# Fitting a nanobody to a helix-turn-helix regulator

How do you grip a surface where oily side chains sit among charged and polar ones? A binder must cover the hydrophobic groups while finding partners for any polar groups it takes out of water. That is the problem posed by our target, a helix-turn-helix transcriptional regulator from Fulvivirga, or possibly one domain of it. Nothing here is measured experimentally: all structures and binding effects are computed predictions.

Target sequence: MIKKTTLSEKVLHFRLLNNLSQADLGKKIEELTGETCDRHAISRYENGKRKIPVNYVPVLAHIFGVSINELFYSSKELKQQGSTDSLEVQIAEFKELAADNPSAISKKALEVIERAQIEIQDLKRQAKLYQKDAKKYKEELENIKPFIKKIGKYVEQMGAYTD

Starting nanobody: EVQLVESGGGVVQPGGSLRLSCAASGSTISNALMAWYRQAPGKQRELVALINPGGRTKSADSVKGRFTISRVNAKDTVYLQMNSLRPEDTALYYCYMVIKERGALDYYWGQGTLVTVSS

Structure prediction before any mutation:
């Protein structure tokens, strides 16, 4: 069974892919939070000997230039996550069964399911906001593609001036 | 599809040396974090060494000074030079690749190459 990558490991990987030292990352966190975060603190976060504070999660996502979801999930995991209309149907079916059999256990299970449904709806709303932002950034990237193409042509033309 | 193929494992006496190779296909390694992990029988897989795109390295304390990770981007190959081998270095050694794909990280494992250190 393949071990699931921890947040500590994700922070290590993102830091190294962004070519940041532990001191560099600590300084960026300190600048954004006002809390002291030296190289040793980063080392302990990355090896799991110290738990990463929850309030650092948005800060880390910002520093690495990613969404919070991208900080926690792989690209493959994000592709597998989607809308689950079947869950809403399953909850409705369970509610009908519970109403036909009104035991105290059924009422408690329904309450738990209803709270979970609210939390899922909130997460779906947040996911839609992230999708809207991603579409905006994709459109912005499409706007700069002609400029990047033009730079590539200038580099190619400069190569032709090897004389 | 990204594939990682390790080679260079074998049987070696204590104090000996081996060089492991990991060839990547389906992707260049130039922008990837590359690493070696190992797993001894009955133990958890552990990091041995890693190297980022810029050449910065990190090694486990147990192998520091004895193992050296390196990369040749033109060959899409990463190496692990293992010197002063000890019986406790006996393990299945895995190549590992981390690459940023549209913000998120994608992870790839090789199949492993066996290193046995015994007299």
């Amino acid at each position: 069974m393949i071990k699931k990558t921890t947040l500590s490991e994700k922070v290590l990987h993102f830091r190294l892919l962004n070519n940041l030292s532990q001191a560099d990352l600590g300084k960026k966190i300190e600048e954004l939070t006002g809390e002291t975060c030296d190289r040793h603190a980063i080392s302990r976060y990355e090896n799991g000997k110290r738990k990463i504070p929850v309030n650092y999660v948005p800060v880390l996502a910002h520093i690495f230039g990613v969404s919070i979801n991208e900080l926690f999930y792989s690209s493959k995991e994000l592709k597998q996550q989607g809308s689950t209309d079947s869950l809403e149907v399953q909850i409705a079916e369970f509610k009908e069964l519970a109403a036909d059999n009104p035991s105290a256990i059924s009422k408690k299970a329904l309450e738990v399911i209803e709270r979970a449904q609210i939390e899922i709806q909130d997460l779906k709303r947040q996911a839609k906001l992230y999708q809207k932002d991603a579409k905006k950034y994709k459109e912005e990237l499409e706007n700069i593609k002609p400029f990047i193409k033009k730079i590539g042509k200038y580099v190619e033309q400069m190569g032709a001036y090897t004389d | 599809e990204v594939q990682l193929v390790e080679s260079g494992g074998g049987v070696v006496q204590p104090g000996g040396s081996l060089r492991l190779s990991c060839a990547a296909s389906g992707s260049t390694i130039s922008n990837a974090l590359m690493a070696w992990y190992r797993q001894a029988p009955g133990k958890q897989r552990e990091l041995v060494a890693l190297i980022n795109p810029g050449g910065r390295t990190k090694s486990a304390d147990s192998v520091k000074g004895r193992f050296t990770i390196s990369r040749v981007n033109a060959k899409d190959t990463v190496y692990l030079q293992m010197n002063s081998l000890r019986p406790e270095d006996t393990a299945l050694y895995y190549c590992y690749m981390v690459i940023k794909e549209r913000g998120a990280l994608d992870y790839y494992w090789g199949q492993g190459t066996l290193v046995t250190v015994s007299s």

Numbering is sequential along each chain and follows no antibody scheme. In the starting model, all three binding loops meet the target helix bearing His13, Leu16 and Leu17. The binder offers Leu33 from CDR1, Leu50, Asn52 and Pro53 from CDR2, and much of CDR3, which also reaches the target around Ser75. Each mutant is built on the current lead, the best design so far, and judged against it.

## The loops around the target helix

What happens if the starting design takes R56N+T57I+K100R+Y107W?

Prediction: This mutant is predicted to bind far worse. In the current lead, binder Tyr107 rests against target Thr5, Lys10 and His13, while binder Arg56 lies near the like-charged target Arg15. The binder's Lys100 only grazes the surface, and its Thr57 makes no lasting contact. The mutant has no reliable docked position, so although tryptophan might be too bulky, no single mutation can be blamed.

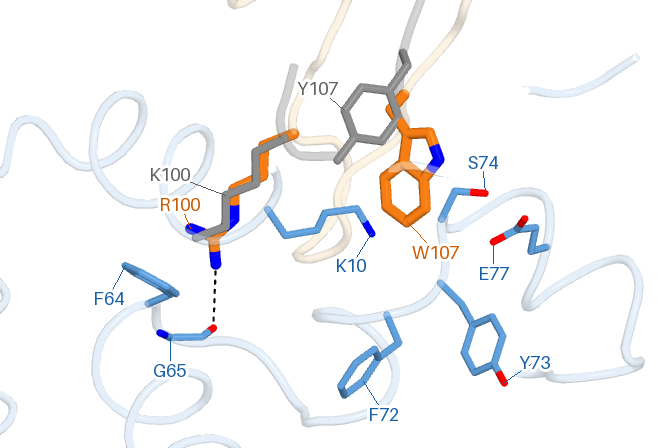
Y107W and K100R with target residues including Lys10, Phe64 and Tyr73, with old side chains in gray, new ones in orange and the target's in blue. Only one of the repeated predictions is pictured each time, with dashes for its possible hydrogen bonds; the text counts only contacts that most of the models share.

How does L33K+Y96S+E101R+Y108D compare?

Prediction: It is a far poorer predicted binder, and its placement is uncertain. In the current lead, binder Leu33 covers target His13, Leu16 and Leu17. The binder's Tyr96 meets target His13, its Glu101 meets target Ser75, and its Tyr108 brushes target Lys76. Burying a charged lysine against leucines is a plausible cost, though the other mutations may contribute.

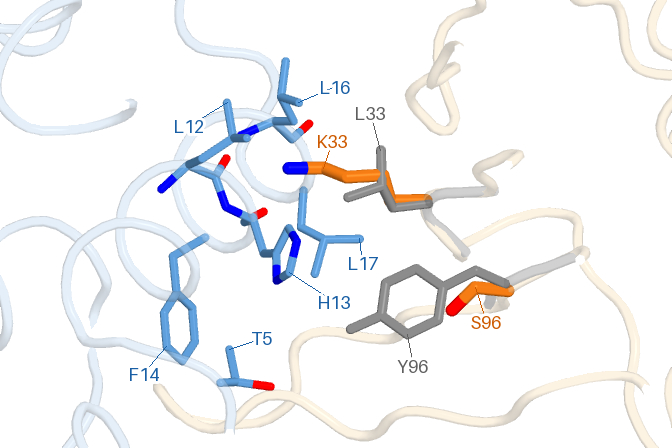
L33K and Y96S, overlaid on the earlier pose, with target residues including His13, Leu16 and Leu17.

What would you expect from A32N+K100Q?

Prediction: The pair is predicted to bind better, and this mutant becomes the current lead. Binder position 32 skims target Leu17 before and after. Binder Gln100 keeps the lysine's faint contacts with target Leu17 and Val66, and trades target Phe64 for Phe14. Elsewhere, binder Leu50 gains packing against target Leu12, and binder Asp106 against target Ser75. A neutral amide may suit this hydrophobic edge better than a charge, but neither mutation is tested alone.

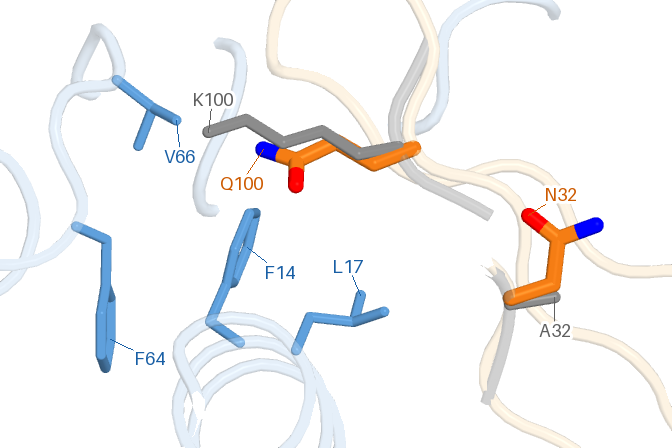
K100Q and A32N with target Phe14, Leu17, Phe64 and Val66.

Where does L50A+R102L+G103R+Y107N take us?

Prediction: The result is a far poorer predicted binder, with no dependable model of the complex. The mutations shorten binder Leu50, which covers target Leu12 and Leu16, and remove the ring of binder Tyr107 from target Thr5, Lys10 and His13. Binder Arg102 and Gly103 make only glancing contacts, including with target Glu70. Lost packing could be responsible, as could replacing a flexible glycine.

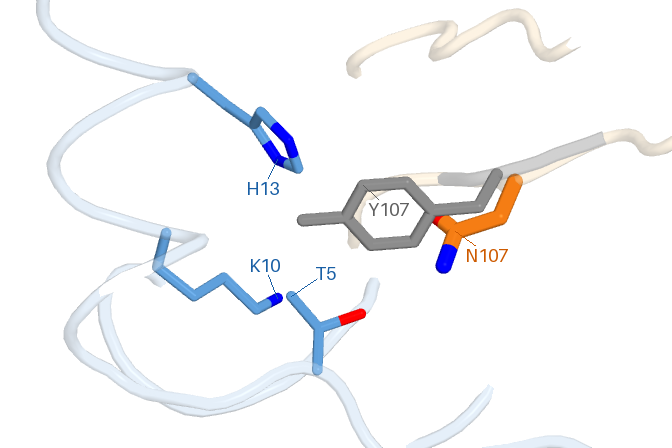
Y107N, overlaid on the earlier pose, with target Thr5, Lys10 and His13.

What about N32A+N52T+Q100K+Y107W?

Prediction: This combination is predicted to bind far worse, and it cannot be placed with confidence. It reverses both adopted mutations and again enlarges binder position 107. It also replaces binder Asn52, which lies against target Leu16 and hydrogen bonds to that residue's backbone and to target Asn19. Threonine may not reach the same partners, but the effects cannot be separated.

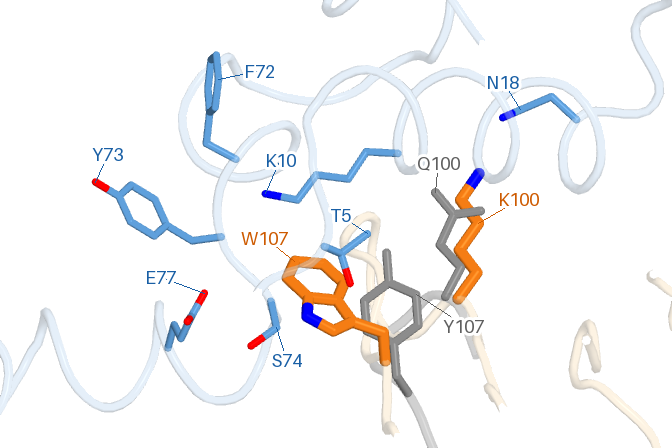
Y107W and Q100K with target residues including Thr5, Lys10 and Tyr73.

## CDR2 and CDR3 along the helix face

What does L50F do by itself?

Prediction: The mutant is predicted to bind worse. Binder Leu50 touches target Leu12 and Leu16, whereas phenylalanine keeps only Leu16. Binder Asn52 loses its hydrogen bond to the target backbone, and binder Asp106 its packing against target Ser75. New hydrogen bonds, from the backbones of binder Gly54 and Leu105 to target Asn19 and Ser75 respectively, apparently do not compensate in this design.

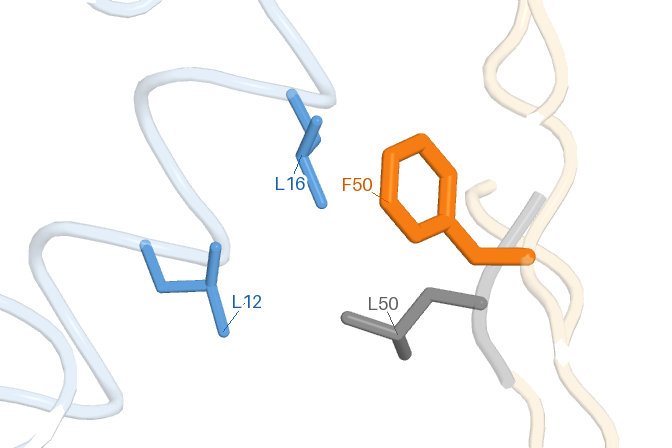
L50F with target Leu12 and Leu16.

How does the interface respond to N32W+L33I+N52S+Y107F?

Prediction: This mutant is predicted to bind about as well, so the current lead stays. Binder Trp32 settles against target Leu17, and binder Ile33 keeps the leucine's partners. The binder's Ser52 gives up the asparagine's hydrogen bonds, its Phe107 loses target His13, and its Leu50 loses target Leu12. Meanwhile, binder Arg56 and Tyr96 gain hydrogen bonds to target Asn19 and His13 respectively. Gains and losses seem to cancel.

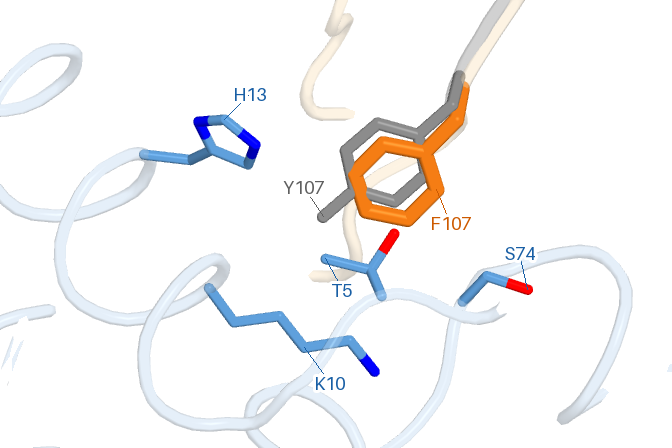
Y107F with target Thr5, Lys10, His13 and Ser74.

What follows from Y107H alone?

Prediction: Histidine makes a far poorer predicted binder, for which no trustworthy pose emerges. Its smaller, more polar ring may fail to replace the tyrosine's packing against target Thr5, Lys10 and His13 while offering little in return. Binder position 107 is evidently sensitive even to a lone mutation.

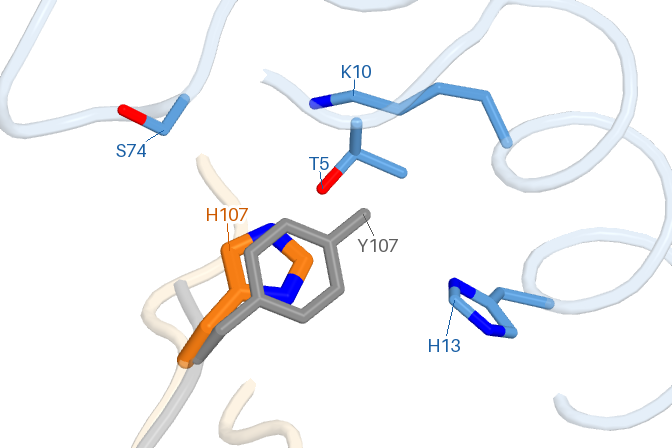
Y107H, overlaid on the earlier pose, with target Thr5, Lys10, His13 and Ser74.

And what of P53V, in CDR2?

Prediction: With valine, the nanobody is predicted to bind far worse. Binder Pro53 sits against target Leu17, and the mutant's contacts cannot be assigned reliably. Since valine is also hydrophobic, the loss may reflect the way proline restrains the loop's backbone.

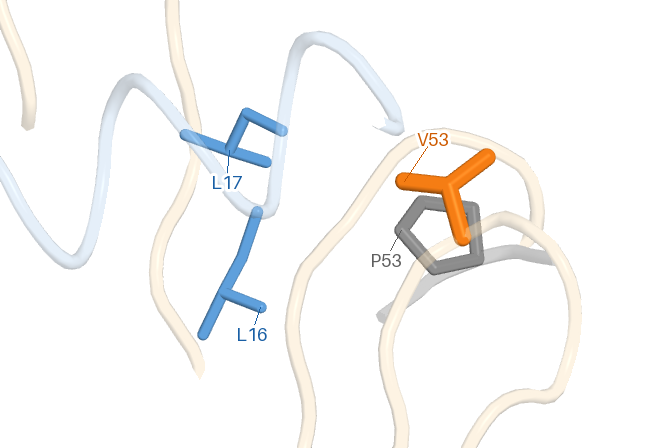
P53V with target Leu16 and Leu17.

## Around target His13

How does Y96T fare?

Prediction: It is a better predicted binder and becomes the current lead, carrying A32N+K100Q with it. Binder Tyr96 leans on target His13, while threonine makes no steady contact. The gains appear elsewhere: in the binder's framework, Tyr37 hydrogen bonds to target His13 and Arg45 forms a salt bridge with target Glu9. Binder Leu50 also reaches His13, although binder Pro53, Val98 and Asp106 give up some contact. Removing a bulky ring may let the framework settle closer.

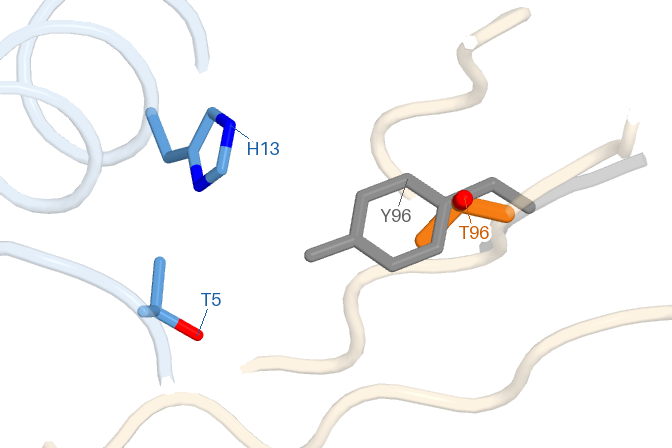
Y96T with target Thr5 and His13.

On this background, what is the effect of Y107D?

Prediction: The mutant is predicted to bind worse. Binder Tyr107 now lies against target Thr5 and His13 and hydrogen bonds to the latter. Aspartate hydrogen bonds to both and forms a salt bridge with target Lys10, an attractive local match. However, binder Asn52 loses its hold on target Leu16, binder Leu50 leaves target His13, and binder Lys58 comes near the like-charged target Arg15. These more distant costs may outweigh the local gain.

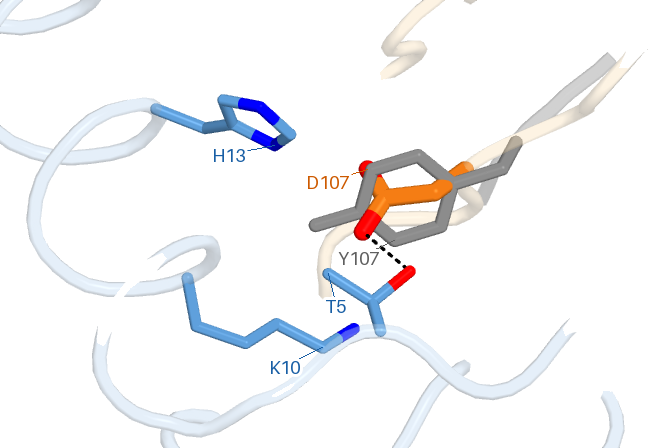
Y107D with target Thr5, Lys10 and His13.

## The flanks near target Glu70, Ser75 and Asn19

What does R102L change?

Prediction: Predicted binding is about the same, and the mutation is not kept. Either side chain at binder position 102 only skims target Glu70, with leucine also brushing target Gln126. The positive charge seems to contribute little.

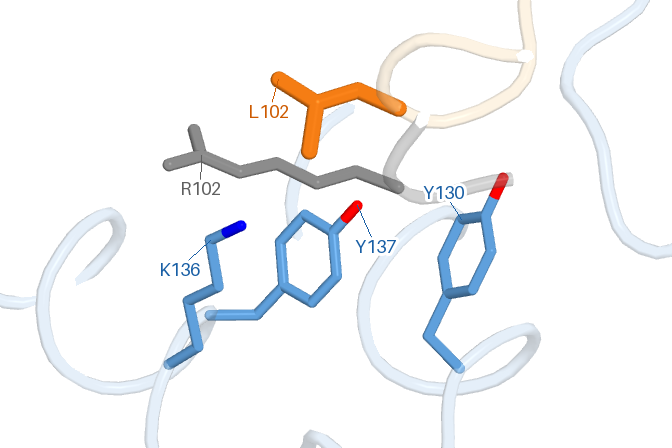
R102L with target Tyr130, Lys136 and Tyr137.

How about the same exchange in CDR2, R56L?

Prediction: It is a comparable predicted binder, leaving the current lead in place. Binder Arg56 now packs against target Leu16 and hydrogen bonds to target Asn19. Leucine keeps only the packing, and binder Leu50 slips off target His13. The hydrogen bond may be worth little because water can replace it.

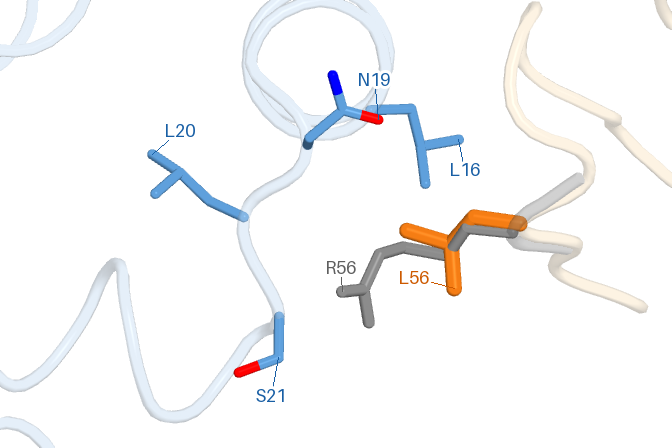
R56L with target Leu16, Asn19, Leu20 and Ser21.

What would D106Y do?

Prediction: This mutant is predicted to bind far worse and finds no convincing pose. Binder Asp106 hydrogen bonds to both the backbone and the side chain of target Ser75. A compact carboxylate suits that arrangement, which a long aromatic side chain probably cannot reproduce.

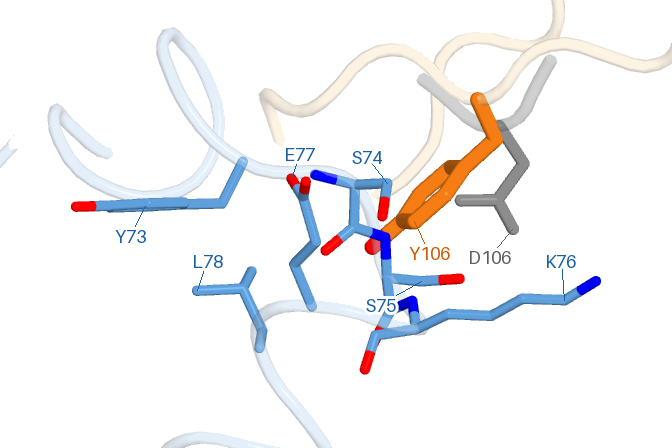
D106Y, overlaid on the earlier pose, with target residues Tyr73 through Leu78.

What comes of pairing R56H+L105F?

Prediction: Together they give a far poorer predicted binder, whose docking is unresolved. In the current lead, binder Arg56 meets target Leu16 and Asn19, and binder Leu105 nestles against target Phe14. Because position 56 tolerates leucine, crowding at 105 is a reasonable suspicion, but histidine could carry its own cost.

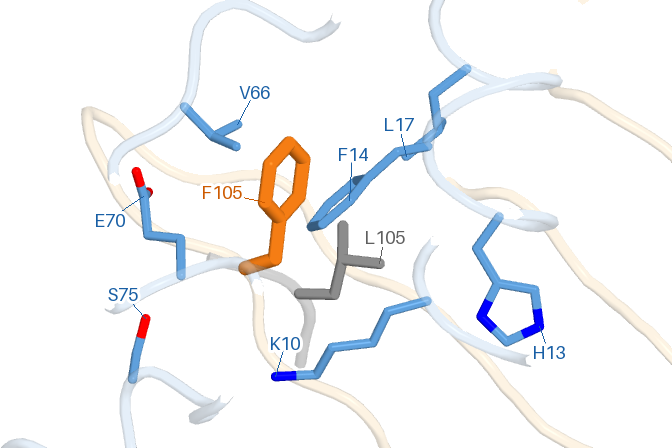
L105F with target residues including His13, Phe14 and Leu17.

## Across the CDR2 and CDR3 surfaces

How would you rate P53D+R56K+K58R+D106Y?

Prediction: It is predicted to bind far worse, with no well-defined complex. D106Y, damaging by itself, removes the carboxylate that holds target Ser75 and may be explanation enough. The mutant also replaces binder Pro53 beside target Leu17, binder Arg56 at target Leu16 and Asn19, and binder Lys58, which makes only faint contacts.

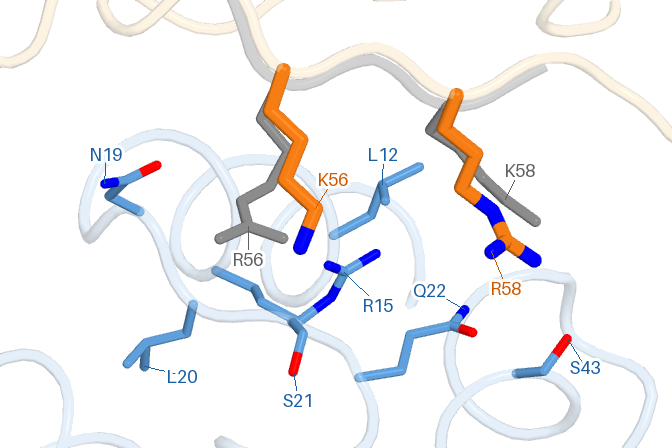
K58R and R56K, overlaid on the earlier pose, with target residues including Arg15, Asn19 and Gln22.

How would you rate L50F+K58D+R102L+Y107D?

Prediction: This mutant is predicted to bind better and becomes the current lead. Binder Asp107 again hydrogen bonds to target Thr5 and His13 and pairs with target Lys10. The binder's Phe50 keeps only target Leu16, its Leu102 grazes target Glu70, and its Asp58 has no stable contact. Binder Asn52 and Arg56 release target Leu16, but binder Leu47 and Pro53 gain packing on target Leu12 and Leu17 respectively, and binder Asp61 forms a salt bridge with target Arg39.

Alone, Y107D and L50F (on an earlier lead) give poorer predicted binders, and R102L is neutral. K58D may relieve the repulsion from target Arg15 seen with Y107D, but it is never isolated, so the credit belongs to the combination.

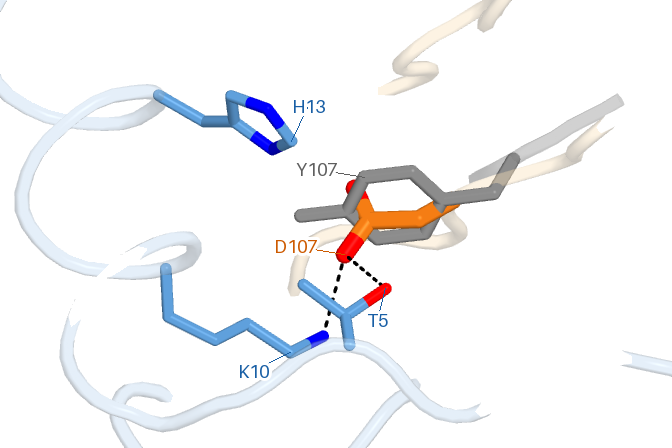
Y107D with target Thr5, Lys10 and His13.

## The whole interface

The best design overall carries A32N+L50F+K58D+Y96T+K100Q+R102L+Y107D. It is predicted to bind far better than the start, and its interface is modelled with confidence.

Final nanobody: EVQLVESGGGVVQPGGSLRLSCAASGSTISNNLMAWYRQAPGKQRELVAFINPGGRTDSADSVKGRFTISRVNAKDTVYLQMNSLRPEDTALYYCTMVIQELGALDDYWGQGTLVTVSS

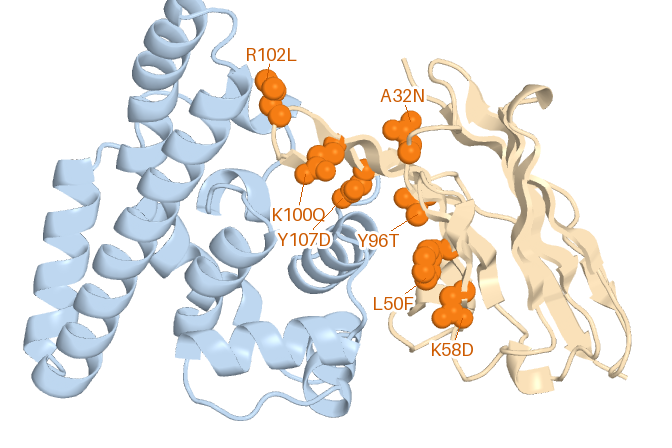
The final complex, with the target in pale blue, the binder in pale orange and side chains that differ from the start as orange spheres.

So what does this target want? The predictions favor hydrophobic cover for target Leu12, Phe14, Leu16 and Leu17, supplied by binder Leu33, Leu47, Pro53 and Leu105, with leucine or phenylalanine at position 50 according to context. They prefer threonine to tyrosine at binder position 96, with the framework's Tyr37 bonding to target His13.

Around that center, they favor matched polar partners: binder Asp106 for target Ser75, binder Arg45 for target Glu9, and binder Asp61 for target Arg39. Binder position 107 can use tyrosine for packing or aspartate for pairing with target Lys10, though aspartate is favored only alongside its companion mutations. Binder positions 56 and 102 both tolerate leucine in place of arginine.

The clearest things to avoid in the binder are histidine at 107, valine at 53 and tyrosine at 106, each predicted to be very costly alone. Lysine at 33, phenylalanine at 105 and tryptophan at 107 are also suspect, though the predictions disfavor them only in combination with other mutations.